The target is the C2 Aida-type domain-containing protein from Trichoplax.

Target sequence: MDNGTKLHLSSSSGHHLYVCILKIQVKNATQIVDPYITVSLKDRQGMDLCDIQNTPIATIKEGNEIYFNNNIAIPIPLTKVPKDAAIFFELKHFKVKKKSTSIKCFAFLEENQMKEGHVCTELYKKPVDYKRRKLSLLTSQPVFLHLDLAIV

Starting minibinder sequence: QDEYDARRVEERFERFVKNMKKNFKRLKKSGDAEVDYAKLYKFALRQLKRFVERFPKSQRKLAKSILEEAKEKLR

A model of the two together, with the target as the first chain:
């Protein structure tokens, strides 16, 4: 006998989250060198649940926005994603003076936000905190990562 | 000038289509037979159309013709 709260997925259409990264709002976007986003699905301890994925370097930068329009498929079905898991989006860029790639900021999408539709997620200052305990907003004004989500 | 502009548009579309194909393959390799590929295709086309709208007006007609070609490649 079921407890009456069990979710049934036997007749649901789609099991995988498919993410289109639309744009990210960052100050002086045109000055950011070779921007790309690293996407990872992390459990509560910050361990990868599947291989990380990188976007190509974005080429459309305008004012305070970087346009990616890049698709990321999550290869694990949602039924296997733990409740406290999150997808992390780490904006990386090349620091010319240091000749190295660095994280500019990050955002995340928690399991309970993995629903179809357009989502805006807040941006946080580095270092990345996969456990989400010491989060510091990137700016005092609202700036977001814009996503479009589908469950396929 | 016109040839250069067309080449830039084509390069941007080739990268976009390549990214979409890579993600389709990633889902196929996962072995999940229940993936709704028809829905995925429609979603990908919506994102491709949105991408075209980011091009300057002078390049949008060319970008839209390339979009129709890309739809066949994503089939």
């Amino acid at each position: 006998m079921d407890n009456g709260t069990k979710l049934h997925l036997s007749s649901s259409s789609g099991h995988h989250l498919y993410v289109c990264i639309l744009k990210i709002q960052v100050k002086n976007a045109t000055q950011i060198v070779d921007p790309y986003i690293t996407v990872s699905l992390k459990d509560r301890q910050g361990m990868d649940l599947c291989d990380i994925q990188n976007t190509p370097i974005a080429t459309i930068k305008e004012g305070n926005e970087i346009y990616f329009n890049n698709n990321i498929a999550i290869p694990i079905p949602l039924t296997k994603v733990p409740k406290d898991a999150a997808i992390f989006f780490e904006l990386k860029h090349f620091k010319v003076k240091k000749k190295s790639t660095s994280i500019k900021c990050f955002a995340f999408l928690e399991e309970n936000q993995m629903k179809e539709g357009h989502v805006c997620t807040e941006l946080y200052k580095k270092p990345v905190d996969y456990k989400r305990r010491k989060l510091s907003l990137l700016t005092s004004q609202p700036v977001f990562l814009h996503l479009d989500l589908a469950i396929v | 000038q016109d040839e250069y502009d067309a080449r830039r548009v084509e390069e941007r579309f080739e990268r976009f289509v390549k990214n979409m194909k890579k993600n389709f393959k990633r889902l196929k390799k996962s072995g999940d037979a229940e993936v709704d590929y028809a829905k995925l295709y429609k979603f990908a086309l919506r994102q491709l159309k949105r991408f075209v709208e980011r091009f300057p007006k002078s390049q949008r007609k060319l970008a839209k013709s390339i979009l129709e070609e890309a739809k066949e490649k994503l089939r």

All structures and binding outcomes described here come from computation, not from measurement.

Step 1. Phe43 to Met, compared with the starting design, is predicted to reduce affinity for the target. From the binder's second helix, Phe43 rests against target Tyr18, Cys20, Asp148, Leu149 and Ala150, whereas the variant cannot be placed with confidence. Methionine is also hydrophobic, but a flexible chain probably covers this strand surface less well than a flat ring. Phe43 stays.

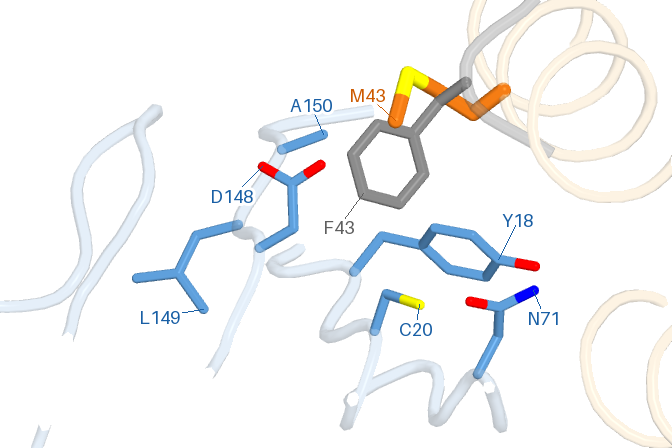
Phe43 to Met near target Tyr18, Cys20 and Ala150, with the old side chain gray, the new one orange and target residues blue. Only one of the repeated predictions is pictured each time, with dashes for its possible hydrogen bonds; a bond that most other predictions lack is treated as absent in the text.

Step 2. The binder with Phe16 to Ile is a weaker predicted hit than the best design so far. Phe16, in the first helix, lies against target Asn69, and with isoleucine the model finds no reliable binding arrangement. The shorter, branched side chain may lack the ring's reach. The replacement is dropped.

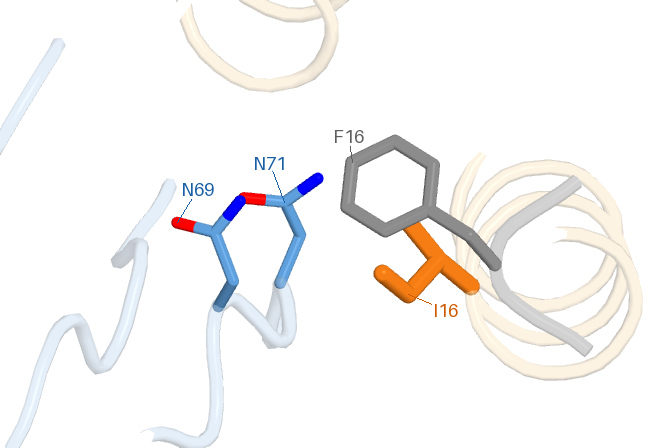
Phe16 to Ile beside target Asn69 and Asn71.

Step 3. By the model's reckoning, the Glu34 to Asp variant is about as good a binder as the best design so far. Glu34, in the loop between the helices, touches and hydrogen-bonds to target His15. The shorter aspartate only grazes target Ser13 and Gly14, and binder Leu27 loses contact with target Tyr18. The His15 bond therefore seems dispensable, but with nothing gained, Glu34 remains.

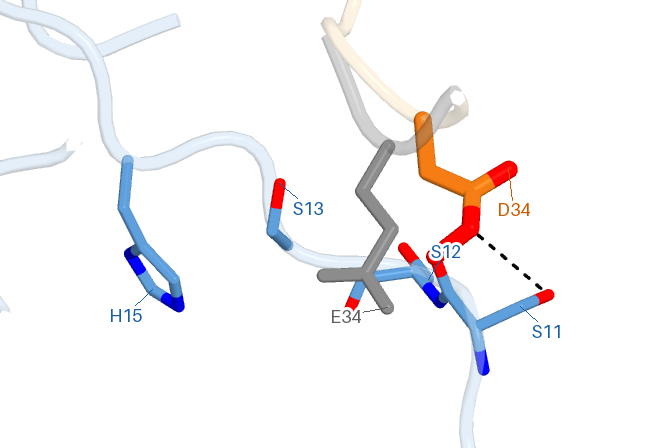
Glu34 to Asp near target Ser13 and His15.

Step 4. The computed binding call for Gln47 to Glu is a large loss. Gln47, in the second helix, sits against target Cys20 and hydrogen-bonds to target Asp148. The variant has no dependable pose, plausibly because an amide that can donate a hydrogen bond gives way to a carboxylate that repels the aspartate. Gln47 is retained.

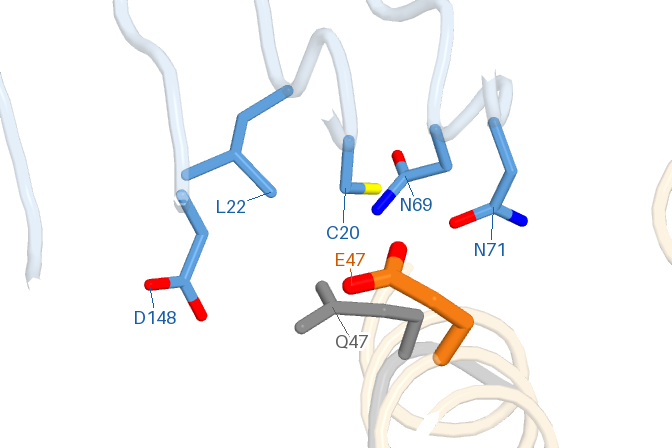
Gln47 to Glu, laid onto the earlier pose, near target Cys20 and Asp148.

Step 5. Carrying Phe43 to Tyr, the binder is expected to bind far worse than the best design so far. Its placement becomes uncertain, although only a hydroxyl is added. The site around target Tyr18, Cys20 and Ala150 may offer that group neither room nor a bonding partner, so an aromatic ring alone does not suffice. The replacement is discarded.

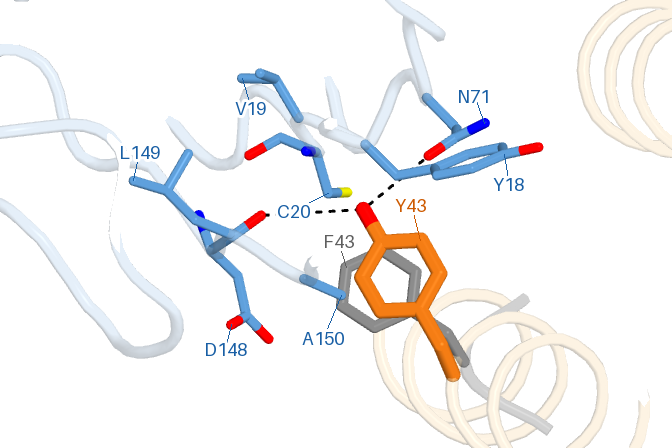
Phe43 to Tyr near target Tyr18, Cys20 and Leu149.

Step 6. In our computational screen, combining Asn19 to Ser, Asp36 to Phe and Arg50 to Asn is predicted to weaken binding greatly. In the first helix, Asn19 hydrogen-bonds to target Asn70 and the Asn71 backbone. Loop residue Asp36 pairs backbone to backbone with target Val152, and Arg50, in the second helix, touches target Leu22 and forms a salt bridge with Asp148. No trustworthy complex emerges. Losing the salt bridge could matter, but the effects cannot be separated, and none of the replacements is kept.

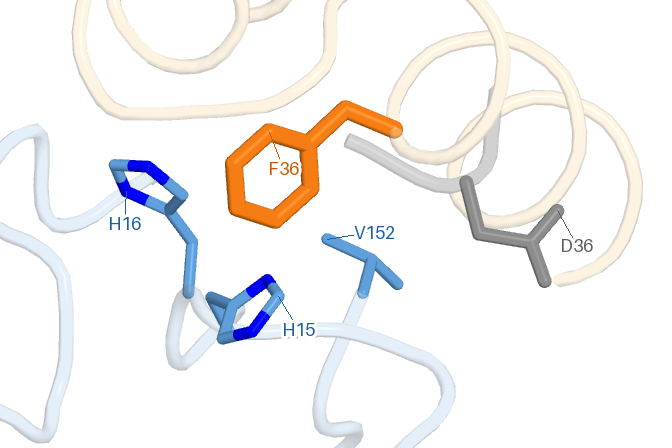
Asp36 to Phe, laid onto the earlier pose, near target His15, His16 and Val152.

Step 7. The combination of Glu34 to Ala, Phe43 to Met and Arg46 to Phe is predicted to reduce affinity sharply. It leaves the pose unresolved. Alanine cannot keep the hydrogen bond to target His15, and phenylalanine cannot replace the salt bridge from second-helix Arg46 to target Asp148. Met43 is already unfavorable alone, and the larger drop suggests a further cost from the other changes. The set is dropped.

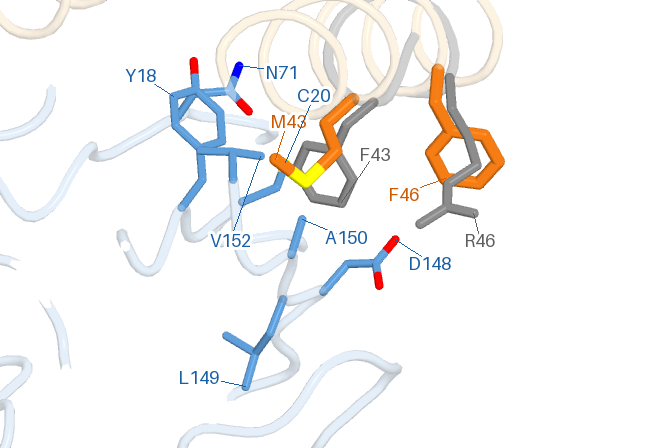
Phe43 to Met and Arg46 to Phe, laid onto the earlier pose, near target Tyr18, Cys20 and Asp148.

Step 8. The binder with Phe43 to Lys is a much weaker predicted hit than the best design so far. Despite the nearby target Asp148, lysine gives no credible complex. Together with methionine and tyrosine, this suggests that the patch beside target Tyr18 and Ala150 needs both the shape and the nonpolar character of phenylalanine, which stays.

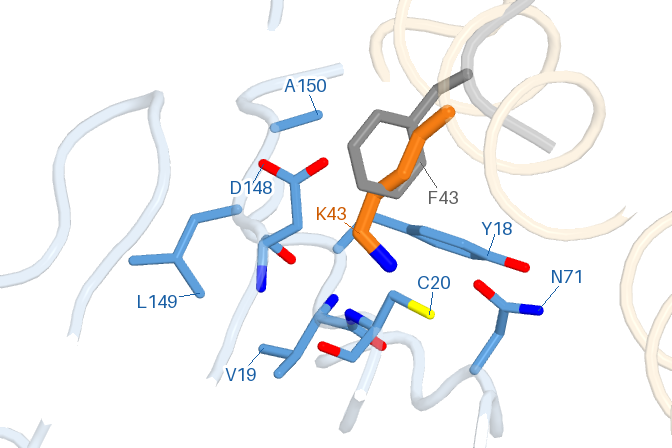
Phe43 to Lys, laid onto the earlier pose, near target Tyr18, Asp148 and Ala150.

Step 9. By the model's reckoning, the Leu27 to Val variant is a weaker binder than the best design so far. Leu27, late in the first helix, contacts target His16, Tyr18 and Ala73, and valine no longer reaches Ala73. Elsewhere contacts are traded: binder Ser30 gains a hydrogen bond to the target Pro75 backbone, while binder Asn19 loses its bond to target Asn70. Leucine probably fills the site better and is retained.

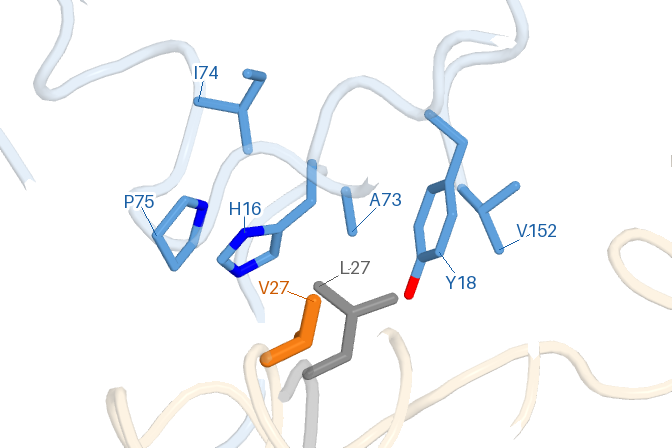
Leu27 to Val near target His16, Tyr18 and Ala73.

Step 10. The computed binding call for Asn23 to Gln is a gain. Asn23, in the first helix, lies against target Tyr18, Ile72 and Ala73 and hydrogen-bonds to the backbone of Asn71 and Ala73. Glutamine keeps all of this, packs against Asn71 and adds a hydrogen bond to target Gln53. The extra methylene appears to extend the amide's reach without sacrificing its hold on the strand. Gln23 is carried forward.

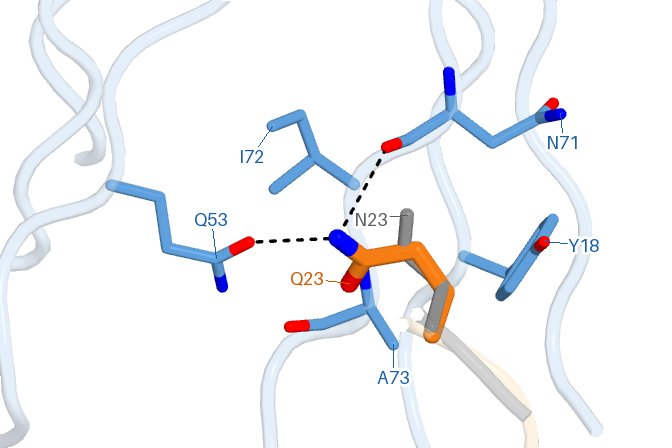
Asn23 to Gln among target Gln53, Asn71, Ile72 and Ala73.

Step 11. Carrying Arg26 to Asn, the binder is expected to bind worse than the best design so far. Arg26 extends from the first helix to lie against target Gln53 and Pro75, which asparagine hardly reaches. Binder Glu34 also stops packing against target His15. A long side chain seems necessary to span the gap to these target loops, and Arg26 stays.

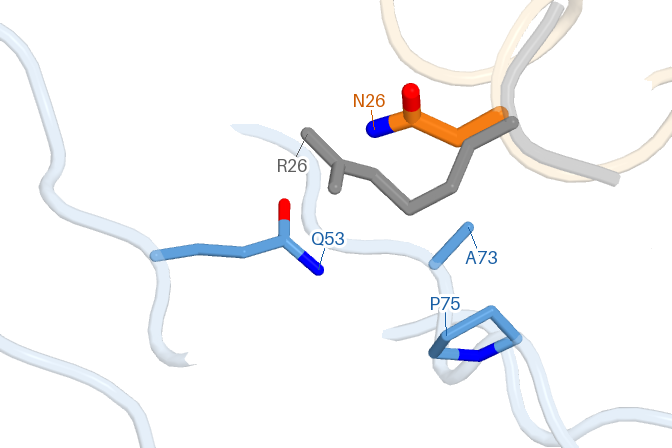
Arg26 to Asn near target Gln53 and Pro75.

Step 12. In our computational screen, combining Asn19 to Arg, Ala33 to Thr and Arg50 to Glu is predicted to weaken binding severely. The variant cannot be reliably positioned. Asn19 at this stage hydrogen-bonds to target Asn71, while loop residue Ala33 has no steady partner. Reversing the charge at position 50 would turn a salt bridge with target Asp148 into repulsion, a plausible but unisolated cause. The set is discarded.

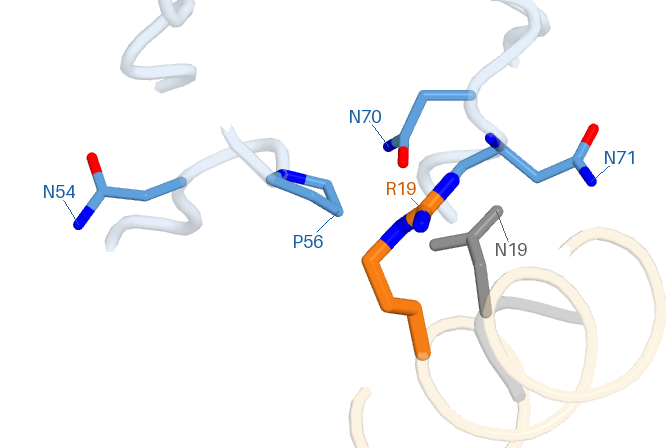
Asn19 to Arg, laid onto the earlier pose, near target Pro56, Asn70 and Asn71.

Step 13. The combination of Leu27 to His, Glu34 to Asp and Lys42 to His is predicted to reduce affinity greatly. No convincing pose results. Asp34 has little effect in step 3, and second-helix Lys42 makes no lasting target contact. Suspicion thus falls on the polar ring replacing leucine against target His16, Tyr18 and Ala73, although it is not tested alone. None is adopted.

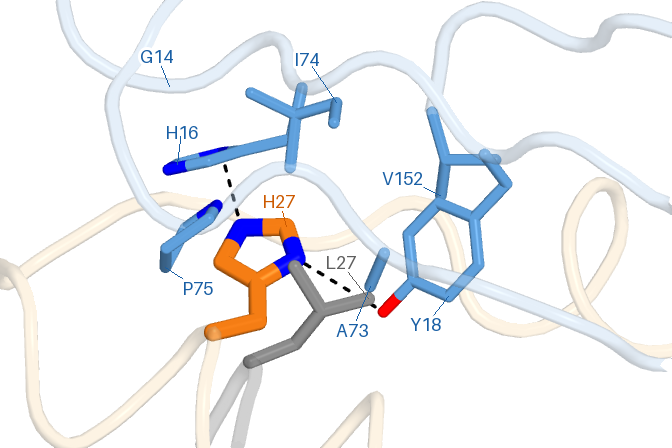
Leu27 to His near target His16, Tyr18 and Ala73.

Step 14. The binder with Phe24 to Ile, Asp32 to Leu and Asp36 to Gly is a far weaker predicted hit than the best design so far. Its pose is uncertain. Phe24, in the first helix, only brushes target Tyr18. In the loop, leucine cannot reproduce the hydrogen bond from Asp32 to target His16, and glycine may loosen the backbone that pairs with target Val152. Any of these could contribute, and all are dropped.

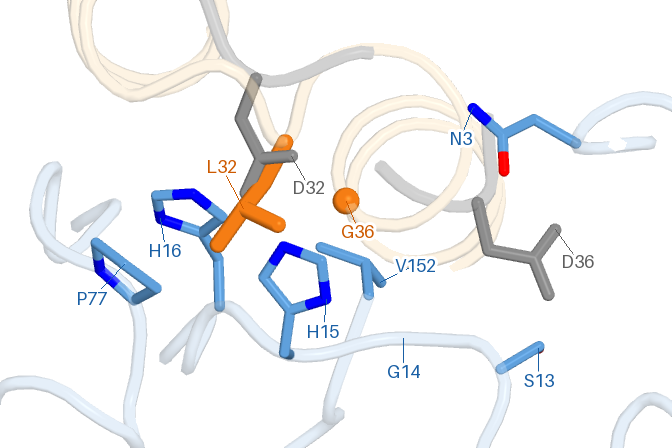
Asp32 to Leu and Asp36 to Gly, laid onto the earlier pose, near target His16 and Val152.

Step 15. By the model's reckoning, the Met20 to Glu variant is a stronger binder than the best design so far. Met20, in the first helix, scarcely meets target Tyr18 and Asn71, whereas glutamate touches and hydrogen-bonds to both. Their hydroxyl and amide groups presumably suit a polar acceptor. Binder Asn19 also gains contact with target Pro56, while binder Gln23 gives up its bond to the target Asn71 backbone. Glu20 is carried forward.

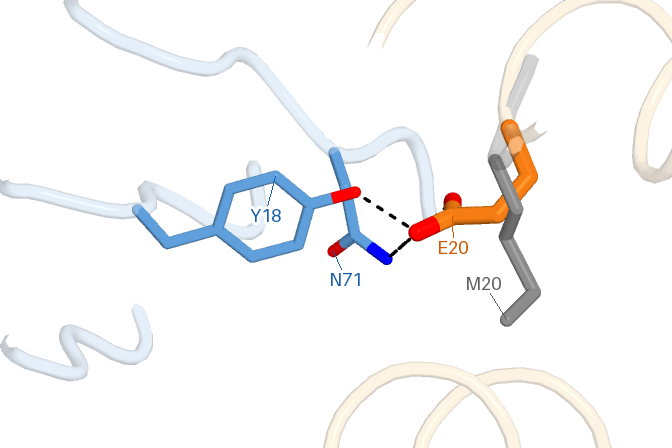
Met20 to Glu beside target Tyr18 and Asn71.

Step 16. The computed binding call for Glu34 to His, Lys39 to Tyr and Arg54 to Met together is a loss. His34 settles against target His15, which Glu34 by now only grazes. In the second helix, Tyr39 exchanges a salt bridge with target Glu116 for a hydrogen bond and loses the bond to the target Ile151 backbone. Met54 still touches target Tyr67 but forfeits a hydrogen bond to it and the salt bridge with target Glu62. The new contacts may not repay the lost charge pairs. The set is not kept.

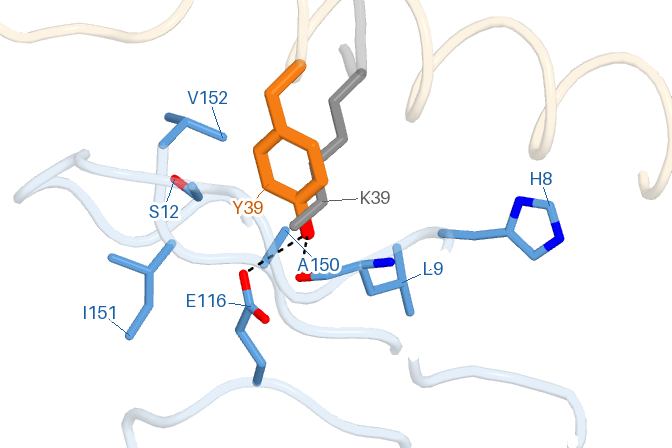
Lys39 to Tyr near target Glu116, Ala150 and Val152.

Step 17. Carrying Glu20 to Gln, Arg26 to Leu and Leu27 to Val, the binder is expected to bind much worse than the best design so far. Gln20 preserves the hydrogen bonds to target Tyr18 and Asn71. Leu26, however, loses the bond to target Gln53 and nearly all contact with Gln53 and Pro75, while Val27 pulls away from target His16, Tyr18 and Ala73. This agrees with the earlier costs of shortening positions 26 and 27, though their shares here are unknown. All are discarded.

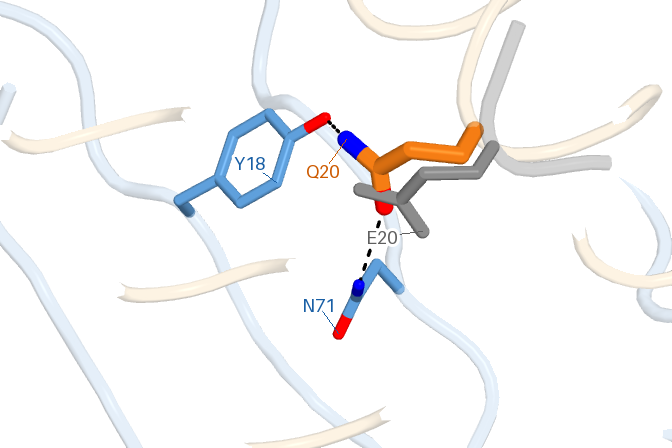
Glu20 to Gln beside target Tyr18 and Asn71.

Step 18. In our computational screen, combining Arg15 to Glu, Phe16 to Tyr and Asn19 to Phe is predicted to strengthen binding. All lie in the first helix. Arg15 has only marginal contact with target Ile57 and Thr59, whereas Glu15 rests on target Pro56. Tyr16 firms up a faint contact with target Asn69 and hydrogen-bonds to its backbone. Phe19 gives up a bond to the target Asn71 backbone but spreads across target Asn54, Thr55, Pro56, Asn70 and Ile72. Broader coverage may explain the gain, though no single replacement can be credited. All three are carried forward.

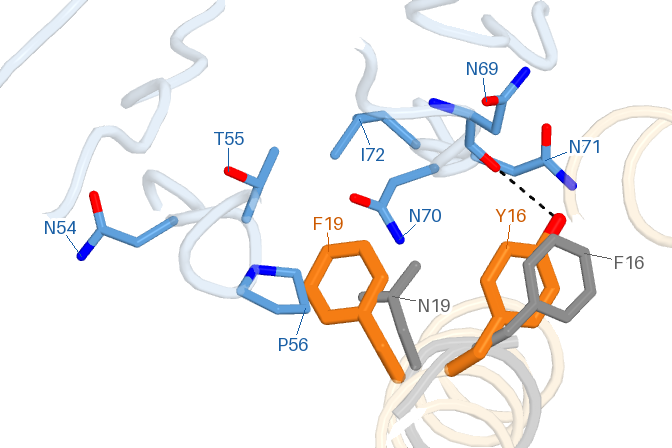
Asn19 to Phe and Phe16 to Tyr near target Pro56, Asn69, Asn70 and Ile72.

Step 19. Leu40 to Met, compared with the best design so far, is predicted to leave affinity about the same. Either side chain reaches from the second helix to target Tyr18 and Val152, suggesting some tolerance for similarly sized hydrophobic residues. Changes elsewhere appear to offset one another: binder Phe51, for example, gains contact with target Ile60, while binder Gln23 and Leu27 lose target Tyr18. Leu40 remains.

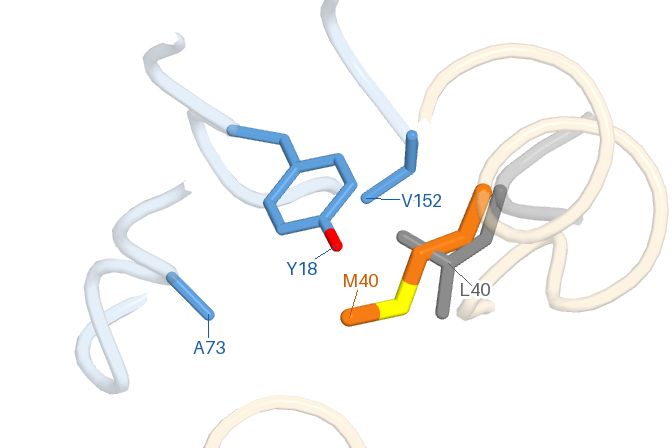
Leu40 to Met near target Tyr18 and Val152.

The best design overall is that of step 18, carrying Arg15 to Glu, Phe16 to Tyr, Asn19 to Phe, Met20 to Glu and Asn23 to Gln. It is predicted to bind far better than the starting design, and its interface is modelled with confidence.

Final sequence: QDEYDARRVEERFEEYVKFEKKQFKRLKKSGDAEVDYAKLYKFALRQLKRFVERFPKSQRKLAKSILEEAKEKLR

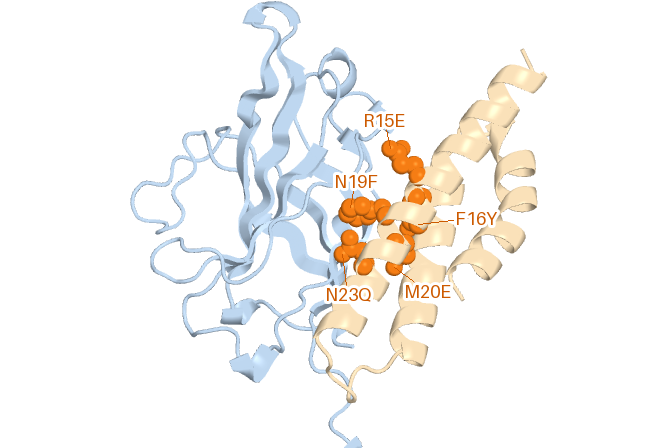
The final complex, with the target pale blue, the binder pale orange and the side chains that differ from the start as orange spheres.

The predictions favor a binder that covers the strands around target Tyr18 with closely fitting nonpolar side chains: phenylalanine at position 43, leucine at 27, and leucine or methionine at 40. Along the first helix, they favor Glu20 and Gln23 for hydrogen bonds to target Tyr18, Asn71, Gln53 and the Ala73 backbone, and the long Arg26 for reaching target Gln53. Glu15, Tyr16 and Phe19, supported as a group, extend the interface over target Pro56 and Asn69 to Ile72.

On the second helix, the favored pattern is neutral Gln47 beside target Asp148, with Lys39, Arg50 and Arg54 pairing with target Glu116, Asp148 and Glu62, respectively. Evidence for these salt bridges comes only from combined replacements, as does that for the loop residues Asp32 and Asp36, whereas position 34 appears more forgiving. The predictions argue against replacing Phe43, putting isoleucine at 16, shortening the side chains at 26 or 27, and placing a negative charge next to target Asp148.